Student: The target is outer membrane protein assembly factor BamE from the Rhizobium/Agrobacterium group.

Target sequence: MAWQITPRAGLSDLRFGMSREDVEAVIGLPGSVKTTRSGRTRLEYGHTSLALVFVDDALVEINLLPEISGGLVLDGLDLMTSKERDVVAALRKRDDAAKERNGFLIFSRLGIALSGFEPPEADQKAVTVFGPNHPWSTP

Starting binder: MSPRLQAQIDEAIDRISNIVMGVLRRNPDLPVGSKFIVEIIGNLSDDPDKPRPVPAEFEFEKLDGIGSTLKAIEEAEDTLLRLVQ

Predicted structure:
């Protein structure tokens, strides 16, 4: 089953703003949980290569690695299996104001960030989908 | 600490956490006690026009059970916090 991106709103049946309890009802219990000193709670689903981040019990961010099952699709484009340069080019056409921070290439208008795509670095490759209340959503 | 600098630390932790999750996913037979290095370069600066690249290498050890990821992230967070002081 492919993961479907709804820009700034969610991923498949997950929606930003959902509580941890609601998320666990949809995708089950995580393999690990960690809360940082800044109050970000990260749930890792390592067997599916998925991590979810919550702030104040609200889903704000989803991280996906290339080892996900299925695919990761935005408007018919699979962001994980397509060539990195083609993904970057396609996203720049949709959001021409992308910015780079700490190795993330951030498309605020899409709620998508890429790491390990430009330049391609397989061991650092990840796609982050984030909601409108995420710090990266402010231009 | 400023919100901008805290966000940069959070971003670095996300990078490290994703890399560690990937190493463990791609290497399911890695023996307990195995060590690996994660290297990132972060920008830990309040001024976007004056980047402060912080090359950081973090040594992780595979532990038995869930604790390996949690301990590694706490150690990385502590290291990043020291670098901004």
């Amino acid at each position: 089953m492919a993961w479907q991106i709804t820009p700034r709103a969610g991923l498949s049946d997950l929606r930003f703003g959902m509580s941890r309890e609601d998320v666990e009802a949809v995708i089950g219990l995580p393999g690990s949980v960690k809360t940082t000193r800044s109050g970000r709670t990260r749930l890792e689903y390592g067997h599916t290569s998925l991590a979810l981040v919550f702030v104040d019990d609200a889903l704000v961010e989803i991280n996906l690695l290339p080892e996900i099952s299925g695919g990761l699709v935005l408007d018919g484009l699979d962001l994980m299996t397509s060539k990195e340069r083609d993904v970057v080019a396609a996203l720049r056409k949709r959001d021409d104001a992308a910015k780079e921070r700490n190795g993330f290439l951030i498309f605020s208008r899409l709620g998508i960030a890429l790491s390990g795509f430009e330049p391609p670095e397989a061991d650092q490759k990840a796609v982050t989908v984030f909601g409108p209340n995420h710090p990266w959503s402010t231009p | 600490m400023s919100p901008r600098l805290q966000a940069q630390i959070d971003e670095a932790i996300d990078r490290i956490s994703n890399i560690v999750m990937g190493v463990l996913r791609r290497n399911p037979d890695l023996p307990v006690g195995s060590k690996f290095i994660v290297e990132i370069i972060g920008n830990l600066s309040d001024d976007p026009d004056k980047p402060r690249p912080v090359p950081a290498e973090f040594e992780f050890e595979k532990l038995d059970g869930i604790g390996s990821t949690l301990k590694a992230i706490e150690e990385a967070e502590d290291t990043l916090l020291r670098l901004v002081q």

Tutor: All structures and binding effects here are computed predictions, not experimental measurements.

Student: What does I66T/L70W do? Binder I66 rests on target S32, and binder L70 on target K34.

Tutor: It is predicted to leave binding about the same, so the start remains the parent sequence. W70 keeps the contact with target K34, binder I73 loses it, and T66 only grazes the target.

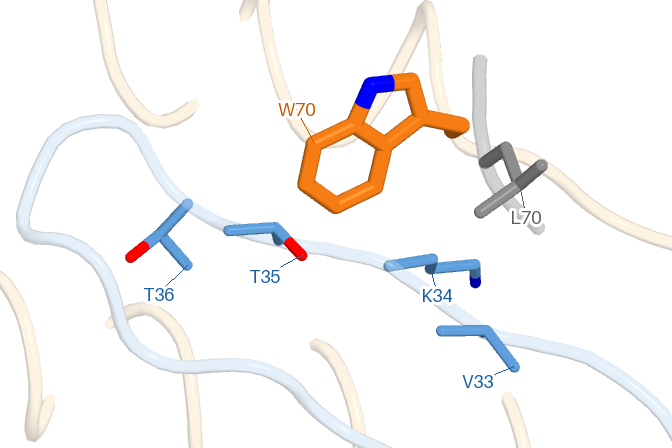
L70W near target K34, with old side chains gray, new ones orange and target residues blue. Each close-up shows one of several predicted models, with close polar atoms joined by dashes; the text goes by what most predictions agree on, which may be fewer bonds.

Student: And Q6I/D14T, in the first helix? Q6 touches target S38, while D14 forms a salt bridge with target R40 but lies near target E61.

Tutor: This variant is predicted to improve binding and becomes the parent sequence. I6 skims target S38, while T14 hydrogen-bonds to target R40 and meets target F104. Relieving repulsion from E61 may help, though the mutations come together.

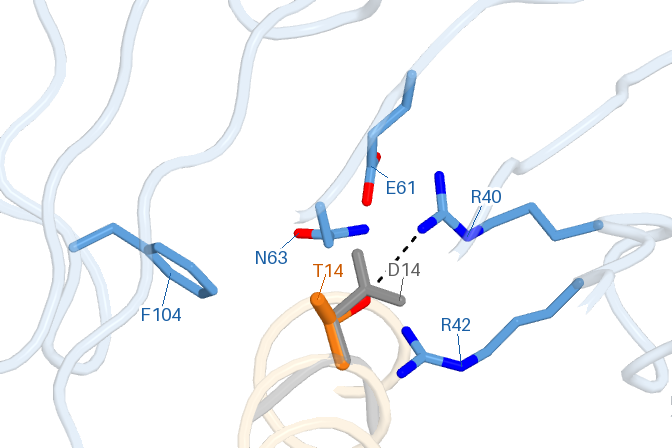
D14T among target R40, E61 and F104.

Student: What about L70K/E77R/D78T, in the second helix? L70 touches target S32 and K34, E77 contacts target T36 and R37, and D78 pairs with that arginine.

Tutor: It is predicted to impair binding severely. No reliable pose emerges, but replacing acids and adding positive charge beside a basic patch plausibly causes repulsion.

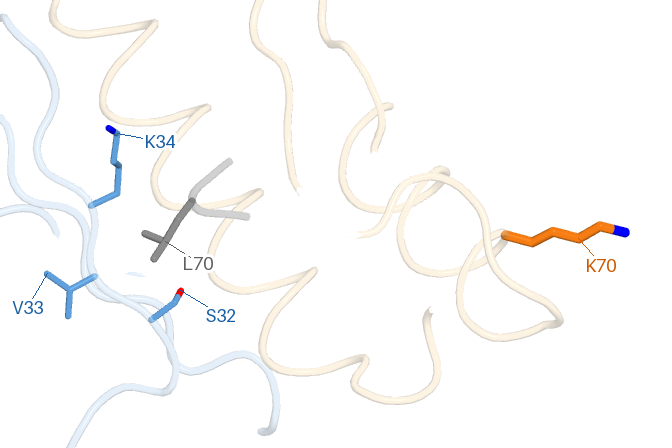
L70K overlaid on the earlier pose, near target S32 and K34.

Student: Q8F/E11I/I13V? Q8 and I13 hardly reach the target, whereas E11 pairs with target R101, hydrogen-bonds to its N102 and W136, and touches its F104.

Tutor: These mutations are predicted to impair binding greatly. F8 lies against target N102 and F104, and I11 against target E61, F104 and W136. The new hydrophobic side chains may fit this partly polar site poorly.

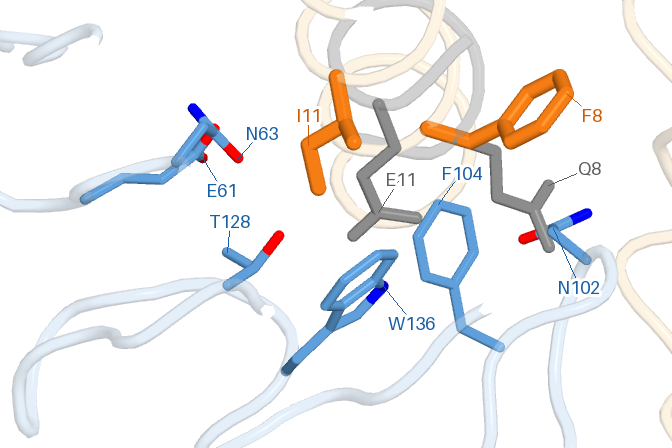
E11I/Q8F near target N102, F104 and W136, with the old binder overlaid on the new pose.

Student: How does R15M fare? R15 hydrogen-bonds to the target's Q124 and N102 backbone, and lies along its G103 and F104.

Tutor: Predicted binding hardly moves. M15 touches target G103, F104, S115 and Q124, so packing may compensate for the lost hydrogen bonds.

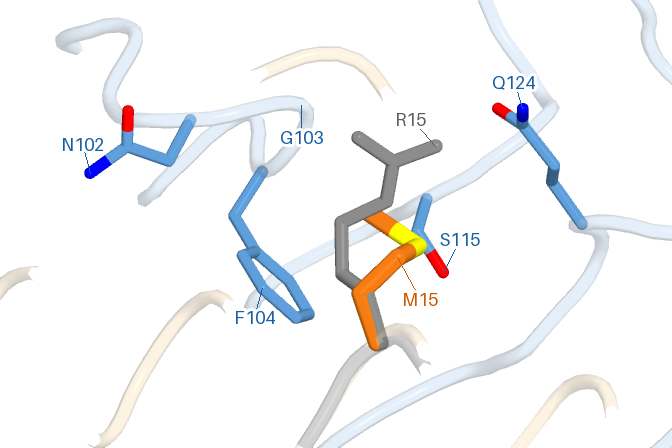
R15M beside target G103, F104, S115 and Q124.

Student: And N18Y/I66S/I73E? N18 hydrogen-bonds to target R42 and N63, I66 touches target G31 and S32, and I73 meets target K34.

Tutor: The variant is predicted to impair binding. Y18 bonds to target N63, T128 and the V127 backbone but loses R42, and E73 approaches target E44. Tyrosine's bulk or repulsion between the acids could be responsible.

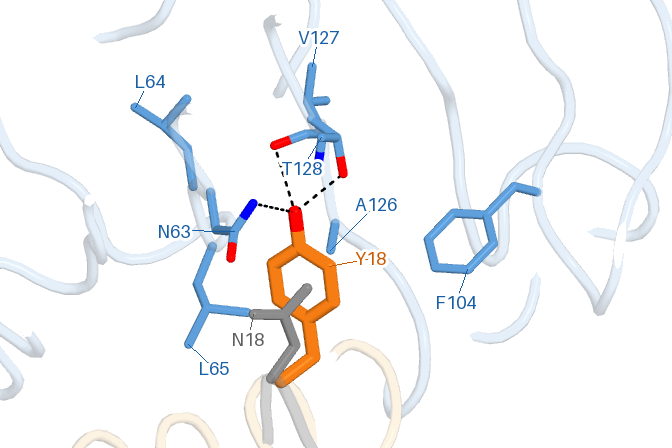
N18Y among target N63, L65, V127 and T128.

Student: What of D10E/I13V/P55Y? D10 hydrogen-bonds to target S38 and touches its R40, I13 grazes target T36, and P55 has no lasting target contact.

Tutor: Together they are predicted to impair binding. E10 keeps the same partners, while V13 and Y55 make no steady contact, so the interface doesn't explain the loss.

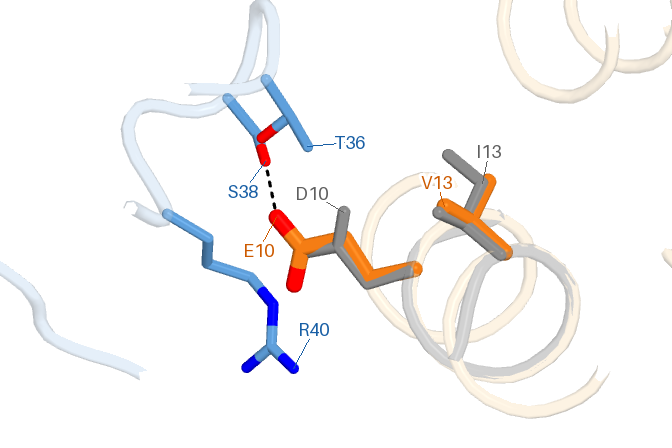
D10E/I13V near target T36, S38 and R40.

Student: R4E/I6Q? R4 sits near the similarly charged target R101, and I6 skims target S38.

Tutor: Binding is predicted to stay level, although E4 forms a salt bridge with R101 and Q6 settles against S38. That hints that I6 mattered less than T14 in the earlier gain.

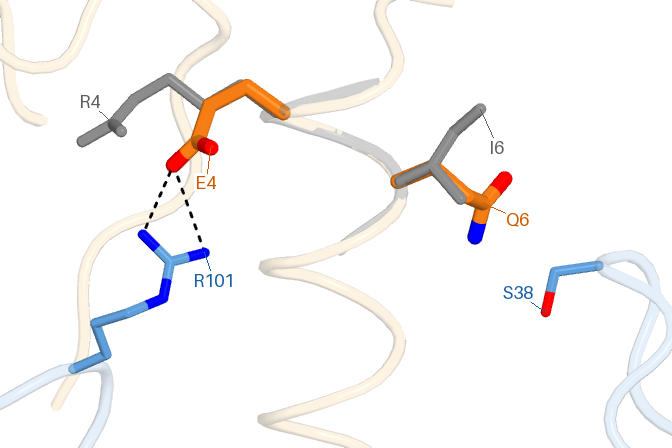
R4E/I6Q with target R101 and S38.

Student: How about I6T/N43L/T69K? Besides I6's light contact, N43 has a backbone hydrogen bond with target N102, and T69 hydrogen-bonds to target E44.

Tutor: This combination is predicted to impair binding despite a salt bridge from K69 to E44. L43 only brushes N102, so that lost bond may contribute.

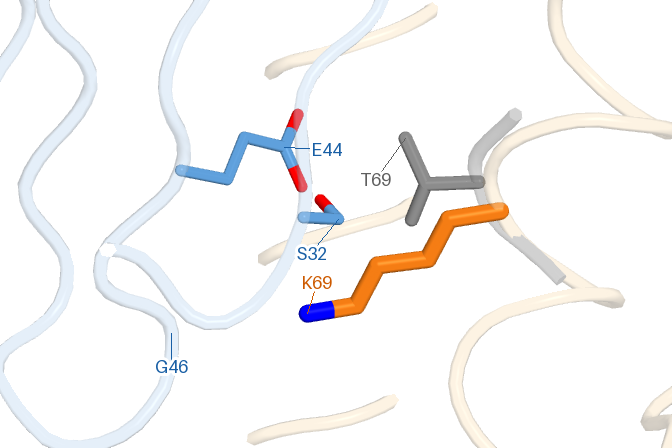
T69K near target S32, E44 and G46.

Student: And M21L/R26L? M21 nestles among target E44, G46, S49, L50, A51 and L65, while R26 forms salt bridges with target E67 and D123.

Tutor: The pair is predicted to impair binding sharply. L21 reaches only target E44 and L65, and L26 touches E67 without pairing charges. The lost salt bridges, perhaps combined with thinner packing, may explain it.

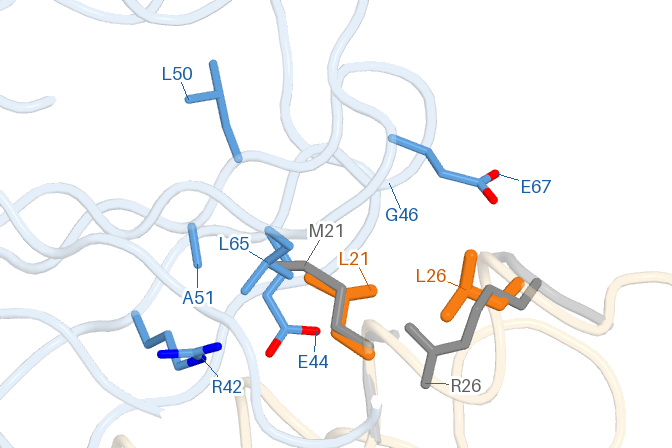
M21L/R26L near target E44, L65 and E67.

Student: What does R4E/G42A/I66D do? R4 faces target R101, G42 grazes target N102, and I66 rests on target G31 and S32.

Tutor: It is predicted to improve binding and becomes the parent sequence. E4 pairs with R101, A42 still grazes N102, D66 touches G31, and binder Q8 gains a hydrogen bond to N102. The same salt bridge brought no net gain earlier, so it is unlikely to be the whole explanation.

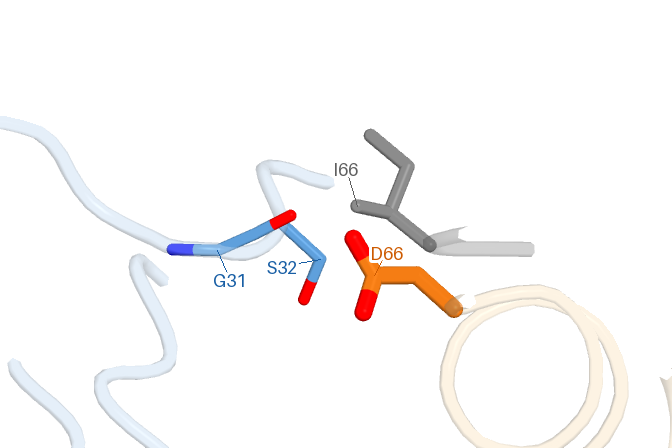
I66D beside target G31 and S32.

Student: E4R/N18D/D66P? E4 pairs with target R101, N18 bonds to target R42 and N63, and D66 touches target G31.

Tutor: These are predicted to impair binding heavily. R4 and D18 make no stable contact, and P66 lands on target F104 and A126, suggesting that the binder has shifted position.

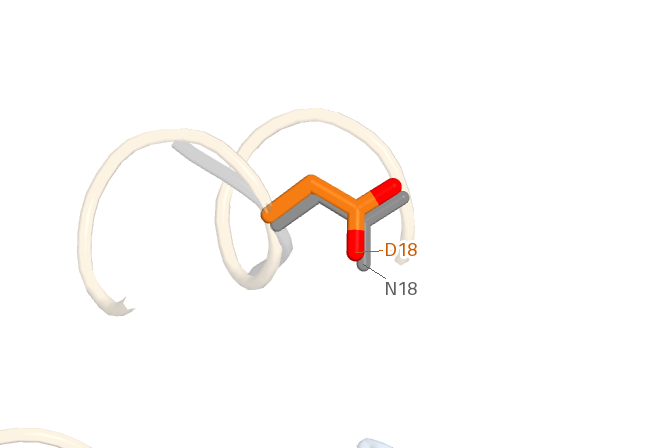
N18D with the old binder overlaid on the new pose and no target residue close enough to draw.

Student: What about E11D/R15A/E74I? E11 and R15 engage the target around N102 and F104, and E74 pairs with target K34.

Tutor: The variant is predicted to impair binding greatly. D11 keeps its polar partners but loses F104, A15 touches only F104, and I74 leaves K34. Several weakened contacts may add up.

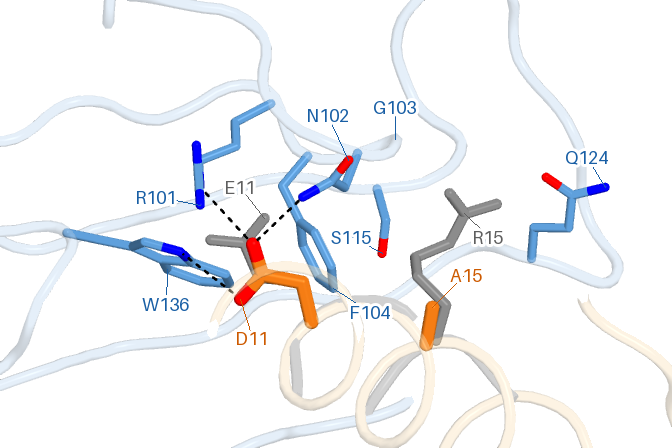
E11D/R15A among target R101, N102, F104 and W136.

Student: And E4I alone, where E4 pairs with target R101?

Tutor: Little change in binding is predicted. I4 has no steady contact, so that salt bridge appears dispensable.

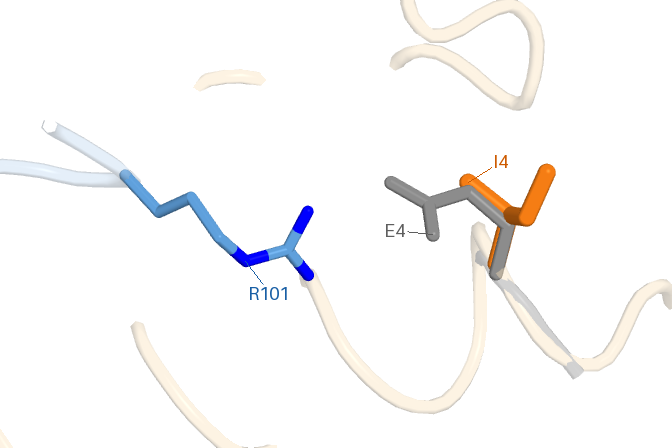
E4I near target R101.

Student: L70A? The leucine lies against target S32 and K34.

Tutor: This mutation is predicted to improve binding and joins the parent sequence. A70 still touches K34, while binder I13, S17 and M21 gain contacts with target T36, R42 and S49, respectively. A small side chain may let the first helix settle better, although tryptophan was tolerated alongside I66T.

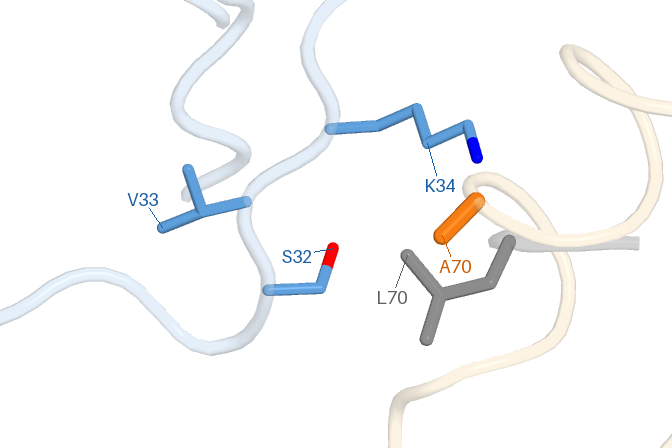
L70A beside target S32, V33 and K34.

Student: What does M21W do where methionine covers the target patch around L50, A51 and L65?

Tutor: Predicted binding stays similar. W21 keeps most partners, trading target G46 for Y45, so the patch seems to accommodate a larger hydrophobic group.

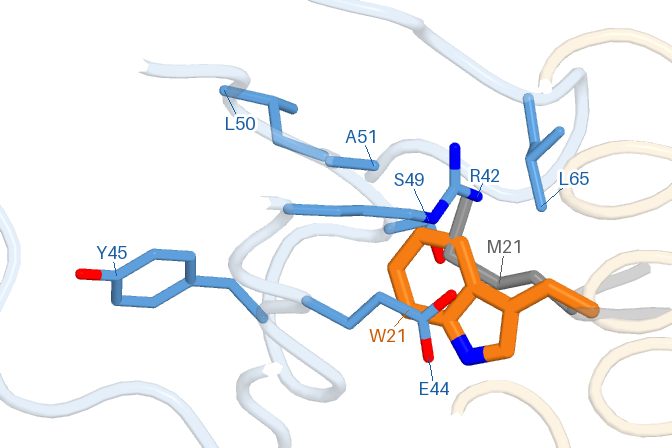
M21W among target Y45, L50, A51 and L65.

Student: E11A/L81V? E11 contacts target R101, N102, F104 and W136, and L81 touches target R37.

Tutor: Binding is predicted to hold steady. A11 retains contact with N102 and F104, and V81 with R37. E11's polar bonds therefore seem optional, and their loss alone probably doesn't explain Q8F/E11I/I13V.

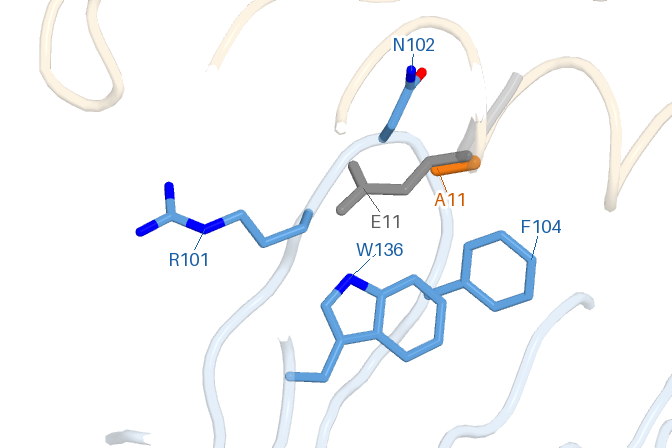
E11A near target R101, N102, F104 and W136.

Student: What about D10E by itself? D10 contacts target S38 and R40.

Tutor: It is predicted to make little difference, despite adding a hydrogen bond to target T36 and a salt bridge with R40. That points toward I13V or P55Y in the earlier loss, though the parent sequence differs.

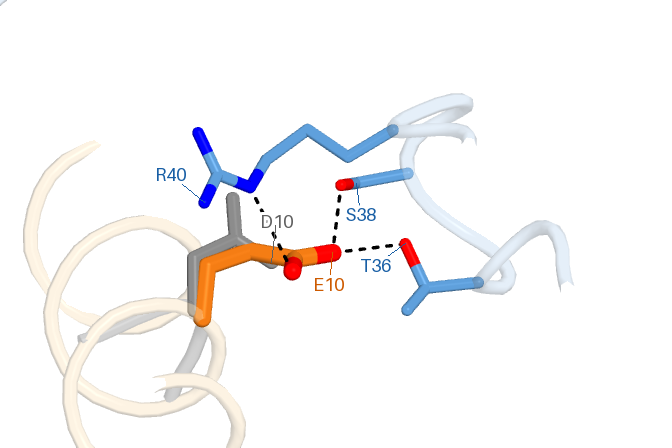
D10E with target T36, S38 and R40.

Student: And Q8N/M21L/G67E? Q8 bonds to target N102, M21 covers the target's L50 patch, and G67 has no lasting contact.

Tutor: Predicted binding is essentially unchanged. N8 bonds to target R101 and N102, L21 again reaches only target E44 and L65, and binder E67 has no steady partner. This makes R26L the likelier culprit in M21L/R26L.

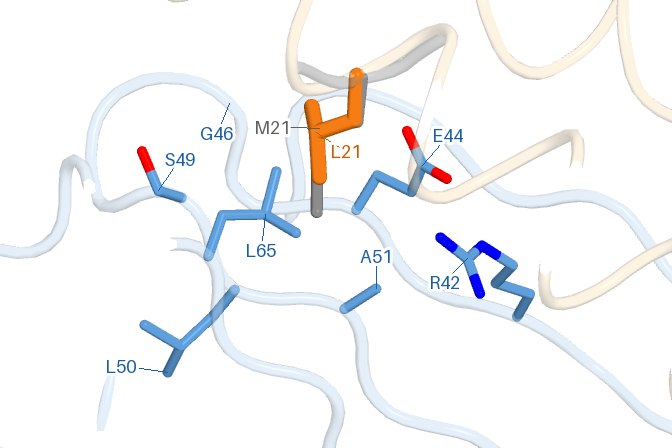
M21L near target E44, L50 and L65.

Student: Which variant ranks highest overall?

Tutor: The one carrying R4E/Q6I/D14T/G42A/I66D/L70A, which together are predicted to improve binding greatly over the start: MSPELIAQIDEAITRISNIVMGVLRRNPDLPVGSKFIVEIIANLSDDPDKPRPVPAEFEFEKLDGDGSTAKAIEEAEDTLLRLVQ

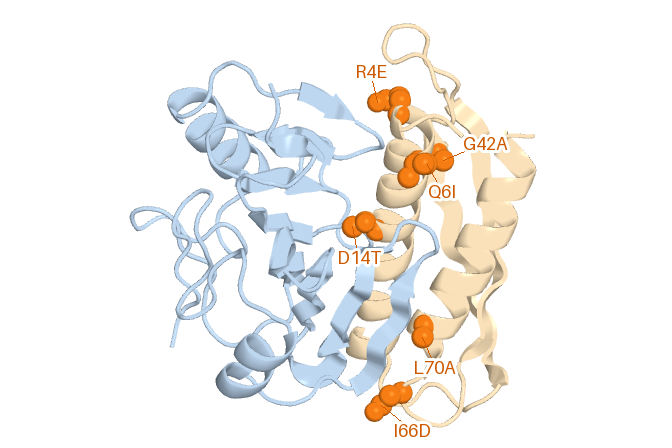
The final complex, with the target pale blue, the binder pale orange and mutated side chains as orange spheres.

Student: What does this target want from a binder?

Tutor: The predictions favor a first helix that carries most of the interface, with neutral T14 near target R40 and E61, a long side chain at 15 against target F104, N18 bonding to target R42 and N63, a hydrophobic residue at 21, and positive R26 by target E67. On the second helix, they favor small A70 and acids at 74, 77 and 78 facing target K34 and R37.

They disfavor positive charge near that basic patch, large hydrophobic residues at binder 8 and 11 together, and tyrosine or aspartate at 18. Most of these preferences are inferred from combined mutations, and an extra salt bridge does not by itself promise better predicted binding.